# Designing a minibinder against pyridoxamine 5'-phosphate oxidase

The site on this pyridoxamine 5'-phosphate oxidase from Hyphomicrobiaceae posed a mixed chemical problem. Aromatic and aliphatic side chains lay among charged residues and exposed backbone, so a binder had to cover nonpolar surface while accommodating the polar groups beside it. The structures and binding outcomes described here were all computed, and none was measured.

Target sequence: MLTEEMQTIIRNYTGGSVASVNDDGTAAVSPKATFVVVDDTTIAYGDIRSPATRRNIQARPQVEVVFLDVLRRKAVRVSGEAEVVQKSDADPKMKAAFDEVWADFLDGMSAFVRIKLTSA

Starting binder, 64 residues: SDNLEIGLMILPEVKKFMNARQKAKAIALWKEFYEKNKDAESEDEPGAMKLSEFVSRLLAIANQ

Co-folded model of the target and the binder:
């Protein structure tokens, strides 16, 4: 699903713009700084005081995310289904991915949001 | 909050130019930024730290 090049882009540019759907059907877009690649079909970010996005994905899990490497003029756009995962419930692979890059910032994350990709 | 996310997008890029003491100060600054903004409705509230202040102080650490 994600090519190695796509995974490299995300690992180098962990800020993704996340599109979700509001209760009234309108779009919402917000930045998320803490993306990690779990595997070629799964990415995740840490929820940092983002109650509107969290509410949206819990009600309507379909999201779109774009990552932009401005200097190389490359982008990765993905579609997937998001799930809020408590930090204590994170599978070892996802936990290891966050620990590798975001260990010093885990306390500010109330939960993880895991996105199972449906297209890339 | 968007400002918390934006600050955390900037922080790793600036940390690349820091030694270990500077990195520890940067993490402490992030925690202050987080605590001051976690319950704020806007950066204009009394007690909130503006994103511009966070960035300015982060760059000052990098120049130490």
């Amino acid at each position: 699903m994600l090519t190695e090049e796509m995974q490299t882009i995300i690992r180098n540019y962990t800020g993704g713009s996340v599109a979700s759907v509001n209760d009234d059907g309108t779009a919402a877009v917000s930045p998320k700084a803490t993306f990690v690649v779990v595997d070629d079909t799964t990415i995740a970010y840490g929820d940092i005081r983002s109650p509107a996005t969290r509410r949206n994905i819990q009600a309507r899990p379909q999201v779109e995310v774009v990552f932009l490497d401005v200097l190389r003029r490359k982008a990765v756009r993905v579609s997937g289904e998001a799930e809020v995962v408590q930090k204590s419930d994170a599978d070892p692979k996802m936990k290891a991915a966050f620990d590798e890059v975001w260990a010093d910032f885990l306390d500010g994350m109330s939960a993880f949001v895991r996105i199972k990709l449906t297209s890339a | 909050s968007d400002n918390l996310e934006i600050g955390l997008m900037i922080l790793p890029e600036v940390k690349k130019f820091m030694n270990a003491r500077q990195k520890a100060k940067a993490i402490a600054l992030w925690k202050e930024f987080y605590e001051k903004n976690k319950d704020a409705e806007s950066e204009d509230e009394p007690g909130a730290m503006k994103l511009s202040e966070f960035v300015s102080r982060l760059l000052a650490i990098a120049n130490q």

The binder met the target mainly through its first two helices. Each variant carried two replacements and was compared with the parent, the best design up to that point.

## E5->M and E13->W

Pairing E5->M with E13->W scored far below the parent. In helix 1, E5 had rested against the target's P31 and K32 and hydrogen-bonded to the backbone of its A33, while E13 only grazed target N12. The variant could not be placed reliably on the target. Methionine cannot match a carboxylate as a hydrogen-bond acceptor, a plausible cause, although the bulky tryptophan may also have contributed.

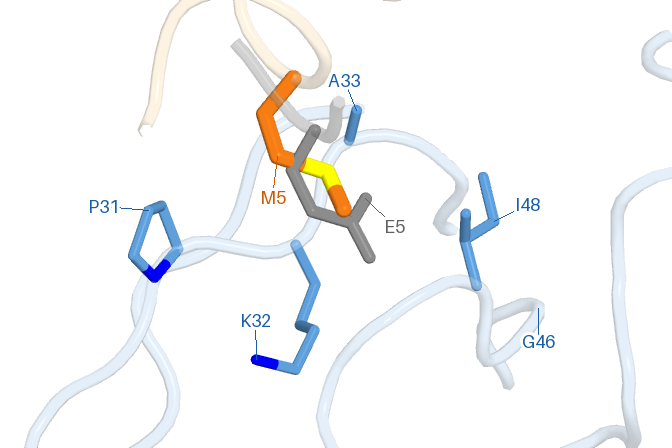
Binder E5->M near target P31, K32 and A33, with the old side chain gray, the new one orange and target residues blue. Each close-up shows one of several predicted models, with close polar atoms joined by dashes; some don't hold up in repeat predictions, and the text doesn't count them.

## E5->I and K15->I

E5->I with K15->I also fell far below the parent. Again, no dependable binding geometry emerged. K15 had only brushed the target's D104 and F105, so suspicion rested more on position 5, where isoleucine offered the target backbone no polar partner.

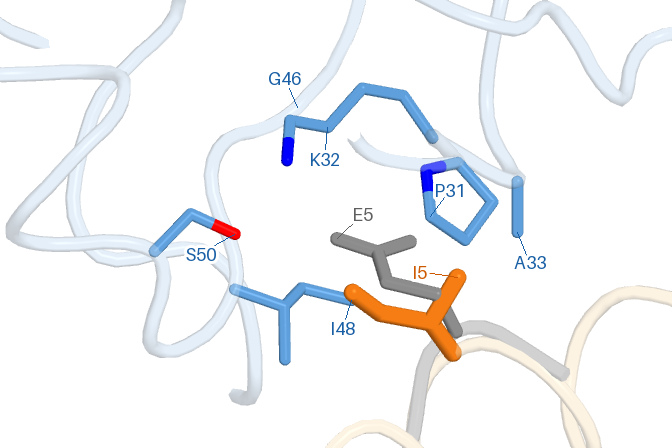
Binder E5->I beside target P31, K32 and A33.

## M9->I and Y34->F

The variant with M9->I and Y34->F scored above the parent and took its place. The shorter, branched I9 kept contact with target G15 and A33 but gave up P31 and K32. In helix 2, F34 still lay against target I48 and G108, without the hydrogen bond tyrosine had made to R49. Both residues made fewer contacts, so the contacts alone did not explain the gain.

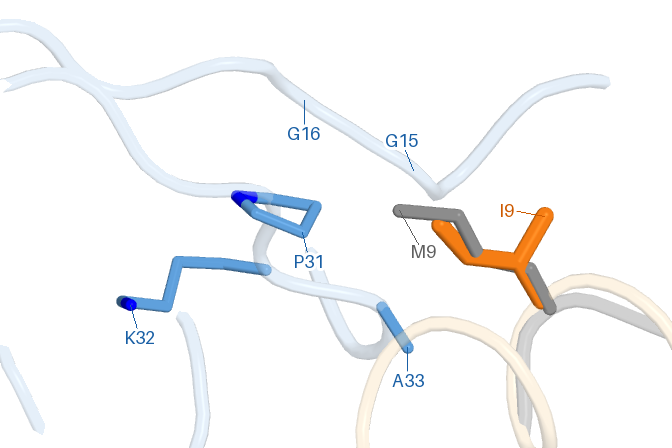
Binder M9->I among target G15, P31, K32 and A33.

## D2->P and I27->Q

Together, D2->P and I27->Q scored below the parent. Proline near the start of helix 1 nearly lost the contact that aspartate had with target P31. In helix 2, I27 had leaned on target D104, whereas glutamine hydrogen-bonded to that residue's backbone and reached F105. The new bond was not enough to lift the pair.

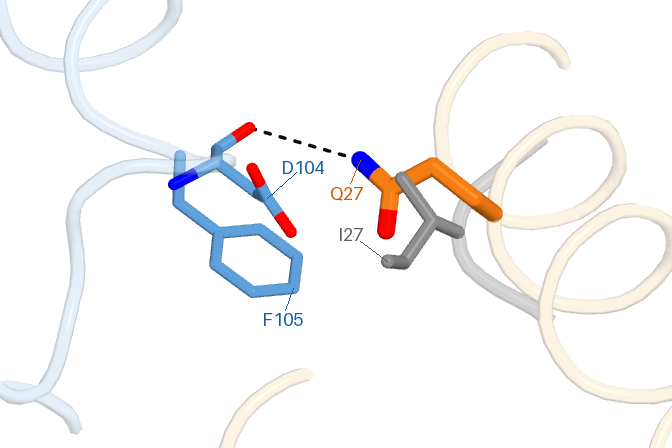
Binder I27->Q next to target D104 and F105.

## D2->E and L11->W

D2->E combined with L11->W came in below the parent. E2 preserved the contact with target P31, and W11 extended leucine's contact with target F105 to W102. Binder E5 also reached target I48. More contact brought no benefit, and the reason was not evident.

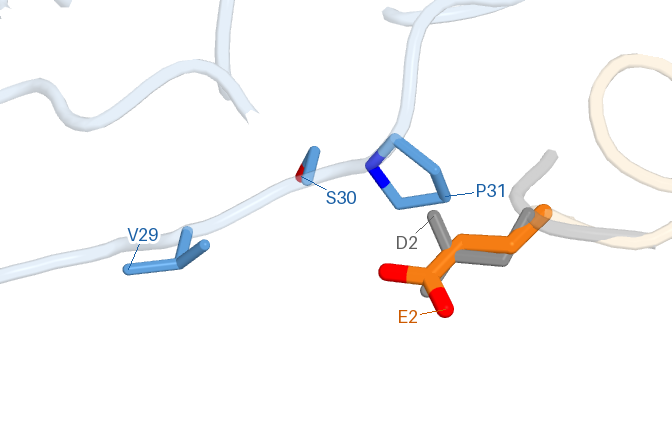
Binder D2->E near target S30 and P31.

## L8->M and F34->L

With L8->M and F34->L, the design scored far below the parent. L8 had occupied the middle of the interface, among target A33, T34, W102 and F105. Methionine traded A33 for I48, while L34 lost I48 and retained only G108. Binder K38 also stopped resting on target R49. A flexible chain and a missing ring may each have fitted the nonpolar surface less well.

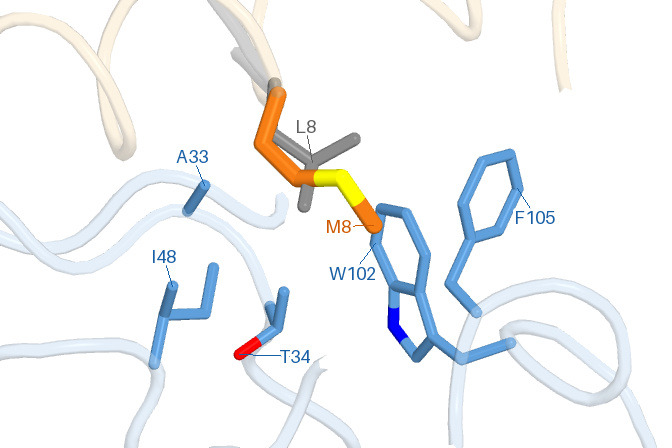
Binder L8->M among target A33, T34, I48, W102 and F105.

## L11->I and F34->R

L11->I and F34->R left the variant far below the parent. I11 still touched target F105, but R34 lost I48 and the binder shifted. Binder N37 and A40 formed backbone hydrogen bonds to target R49, while K38 lost its contact with that arginine and D39 its salt bridge. Placing another positive charge near R49 may have been unfavorable.

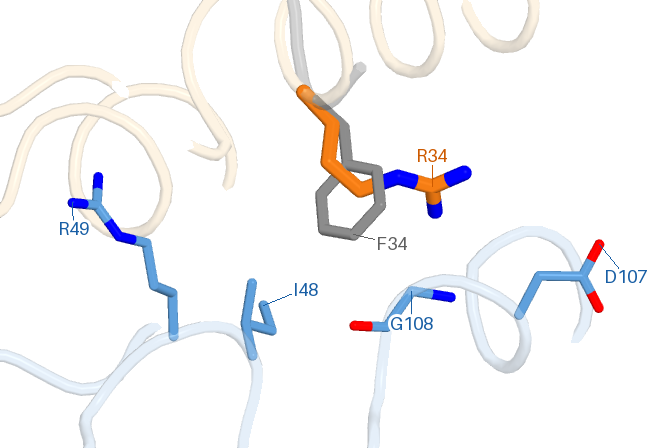
Binder F34->R near target I48, R49 and G108.

## P12->M and N63->R

P12->M plus N63->R scored above the parent, and both were carried forward. Proline had touched only target W102, whereas methionine covered F105 too. Binder I9 and E13 gained contact with target Y13, and binder K16 hydrogen-bonded to the backbone of target N12. Position 63, in helix 3, had no lasting target contact before or after. Removing proline, which lacks a backbone NH, probably helped helix 1 settle, though that replacement was not tested alone.

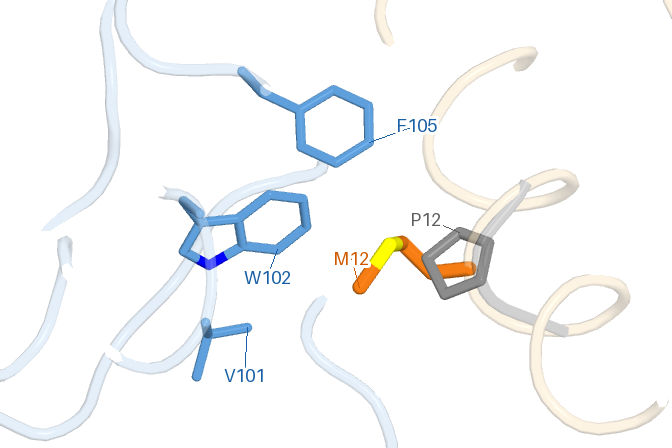
Binder P12->M beside target W102 and F105.

## L8->K and D39->K

The double lysine variant, L8->K and D39->K, scored far below the parent. K8 gained target T34 but lost W102, and put a charge in largely nonpolar surroundings, probably at a cost. Loop position 39 hardly met target R49 with either side chain. Binder L4 and I27 lost their respective contacts with target R49 and D104, and binder E5 and E13 approached the like charges of target D47 and D69.

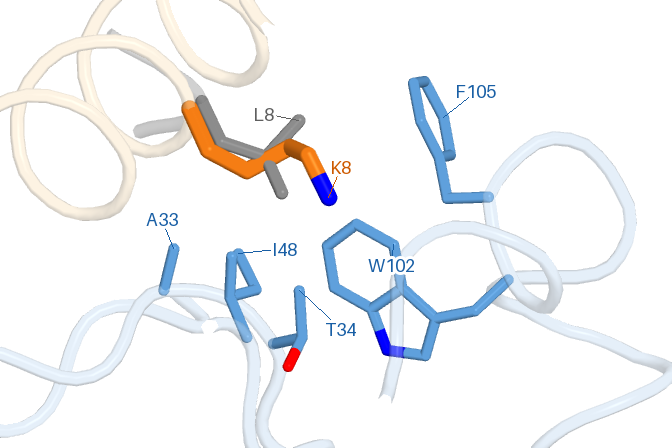
Binder L8->K among target A33, T34, W102 and F105.

## D2->E and F34->K

A score below the parent followed D2->E and F34->K. E2 again kept target P31. Like arginine before it, K34 held on to target G108 but lost I48, and the backbone hydrogen bonds from binder N37 and A40 to target R49 reappeared. They evidently did not offset the pair's cost.

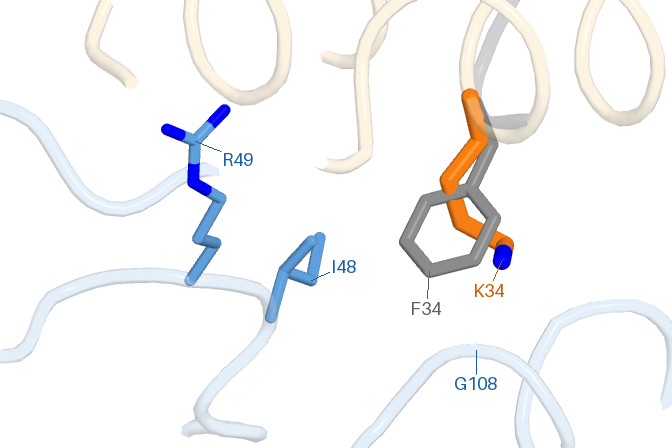
Binder F34->K near target I48, R49 and G108.

## I9->A and F34->L

I9->A with F34->L scored below the parent. Isoleucine had spanned target Y13, G15 and A33, but alanine merely skimmed Y13 and A33. L34 scarcely reached target I48 and G108. Both smaller side chains left surface less covered, which likely outweighed a new backbone hydrogen bond between binder N37 and target R49.

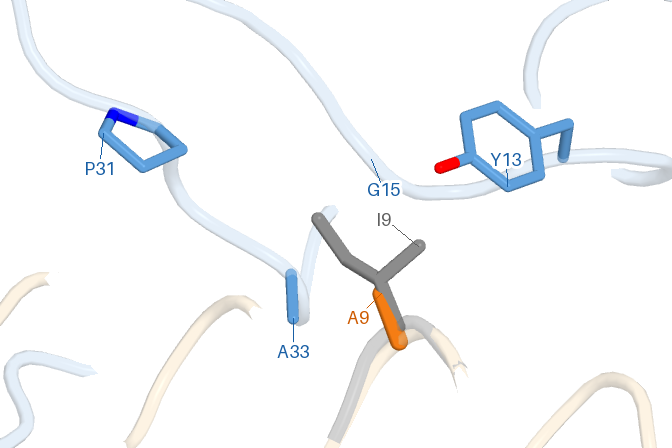
Binder I9->A near target Y13, G15 and A33.

## I27->H and K38->A

I27->H and K38->A scored about level with the parent, which was retained. Histidine kept isoleucine's contact with target D104, added a hydrogen bond to it and reached F105. A38 still touched target R49 and bonded to it through backbone, suggesting that the lysine side chain was dispensable. Binder I6 also met target P31, with no net gain.

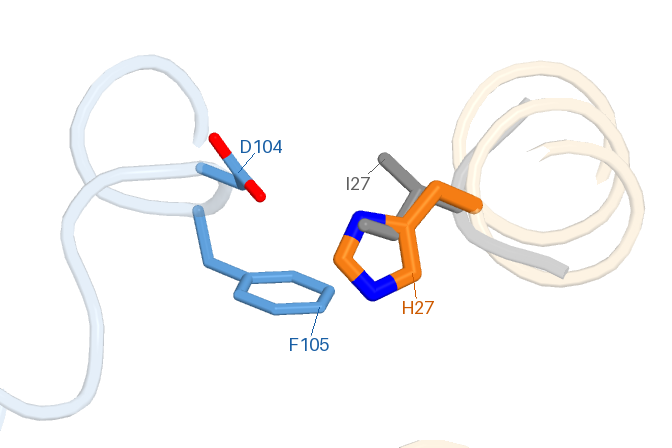
Binder I27->H beside target D104 and F105.

## L8->W and E13->M

Introducing L8->W and E13->M dropped the design far below the parent. L8 had nestled against target A33, W102 and F105, and binder E13 against target Y13. The variant had no trustworthy placement from which to read contacts. Tryptophan may have been too large for leucine's space, but the change at position 13 could not be excluded.

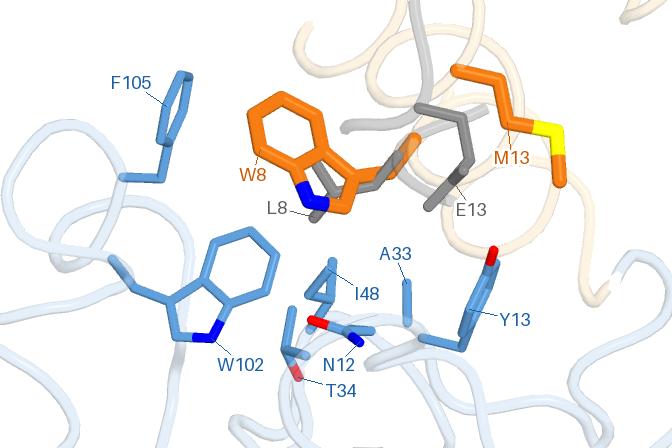
Binder L8->W and E13->M near target Y13, A33, W102 and F105.

## M12->R and F34->H

M12->R with F34->H scored much the same as the parent and was not kept. R12 retained target W102, exchanged F105 for T14 and hydrogen-bonded to the backbone of target R11. H34 had only faint contact with target I48 and G108. Either histidine's flat ring was an adequate substitute, or gains at position 12 and elsewhere masked a loss.

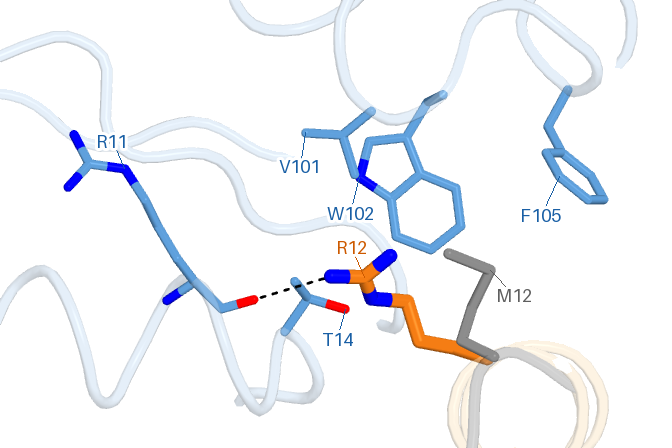
Binder M12->R near target R11, T14, W102 and F105.

## E5->V and E13->Y

E5->V and E13->Y together scored far below the parent. Valine touched target P31, K32 and A33 but could not make glutamate's hydrogen bond to the A33 backbone. The new tyrosine lay against target L71 instead of target Y13, and binder I9 and F34 lost target Y13 and I48, respectively. The result suggested that nonpolar contact at position 5 could not replace the bond.

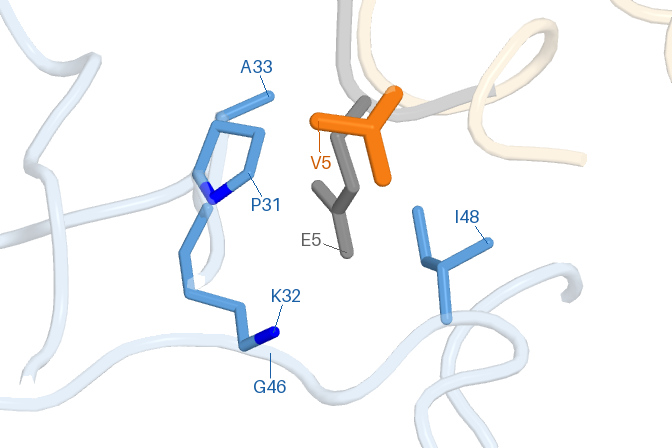
Binder E5->V beside target P31, K32 and A33.

## M12->H and W30->Y

The variant carrying M12->H and W30->Y scored above the parent and succeeded it. H12 kept target W102 but released F105, which Y30 in helix 2 contacted as tryptophan had. Binder E5 gained target I48, L8 regained T34, and K31 hydrogen-bonded to the backbone of target D104. The smaller ring at position 30 may have let the helices seat better, although the two replacements could not be separated.

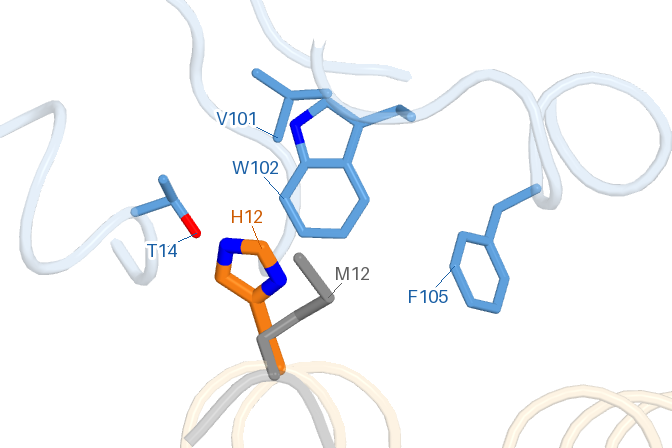
Binder M12->H next to target W102 and F105.

## E5->D and K38->R

E5->D with K38->R scored on a par with the parent, which stayed in place. The shorter aspartate lost target I48 but preserved the contacts with P31 and K32 and the hydrogen bond to the A33 backbone. R38 exchanged lysine's contact with target R49 for a backbone hydrogen bond, and binder D39 lost its salt bridge there. Of the substitutes tried at position 5, only this one kept the carboxylate, and only this one avoided a large drop.

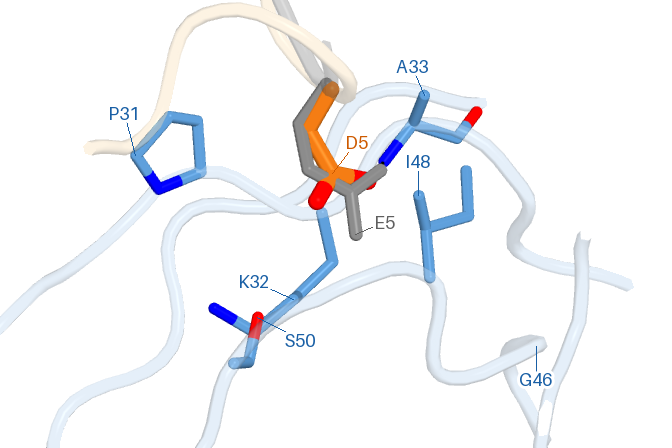
Binder E5->D beside target P31, K32, A33 and I48.

## What the predictions favor

The best design combined M9->I, P12->H (by way of methionine), W30->Y, Y34->F and N63->R. It scored far above the starting binder, and its interface was predicted with confidence.

Final binder: SDNLEIGLIILHEVKKFMNARQKAKAIALYKEFFEKNKDAESEDEPGAMKLSEFVSRLLAIARQ

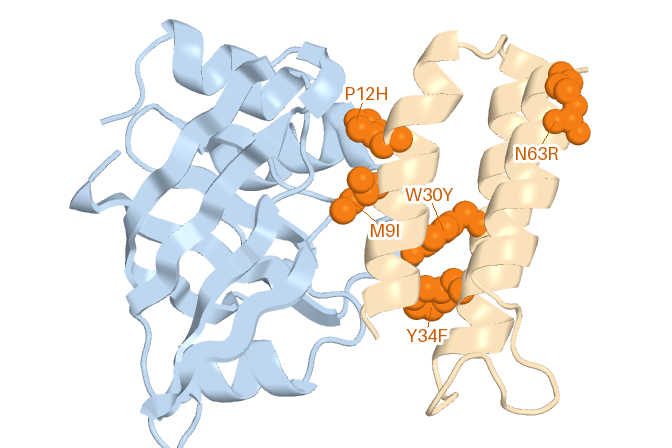
The final complex, with the target pale blue, the binder pale orange and side chains that differ from the start as orange spheres.

Because replacements came in pairs, these preferences were inferred from patterns. The predictions most clearly favored a carboxylate at binder position 5, bonded to the backbone of target A33, and leucine at position 8, against target W102 and F105. Every variant with a nonpolar residue at 5, or methionine, lysine or tryptophan at 8, scored far below its parent.

Around those positions, the models favored binder I9 over target Y13, G15 and A33, a residue other than proline at 12 against W102, and L11 and Y30 against F105. A ring at 34, with phenylalanine in the best design, suited target I48 and G108, whereas leucine, lysine and arginine there appeared only in lower-scoring variants. The same was true of every replacement of binder D2 or E13.

Binder positions 27 and 38 appeared more tolerant. Extra hydrogen bonds near target D104 or R49 did not reliably improve predicted binding, and the models gave no reason to pursue them at the expense of the acidic anchor or the close nonpolar fit.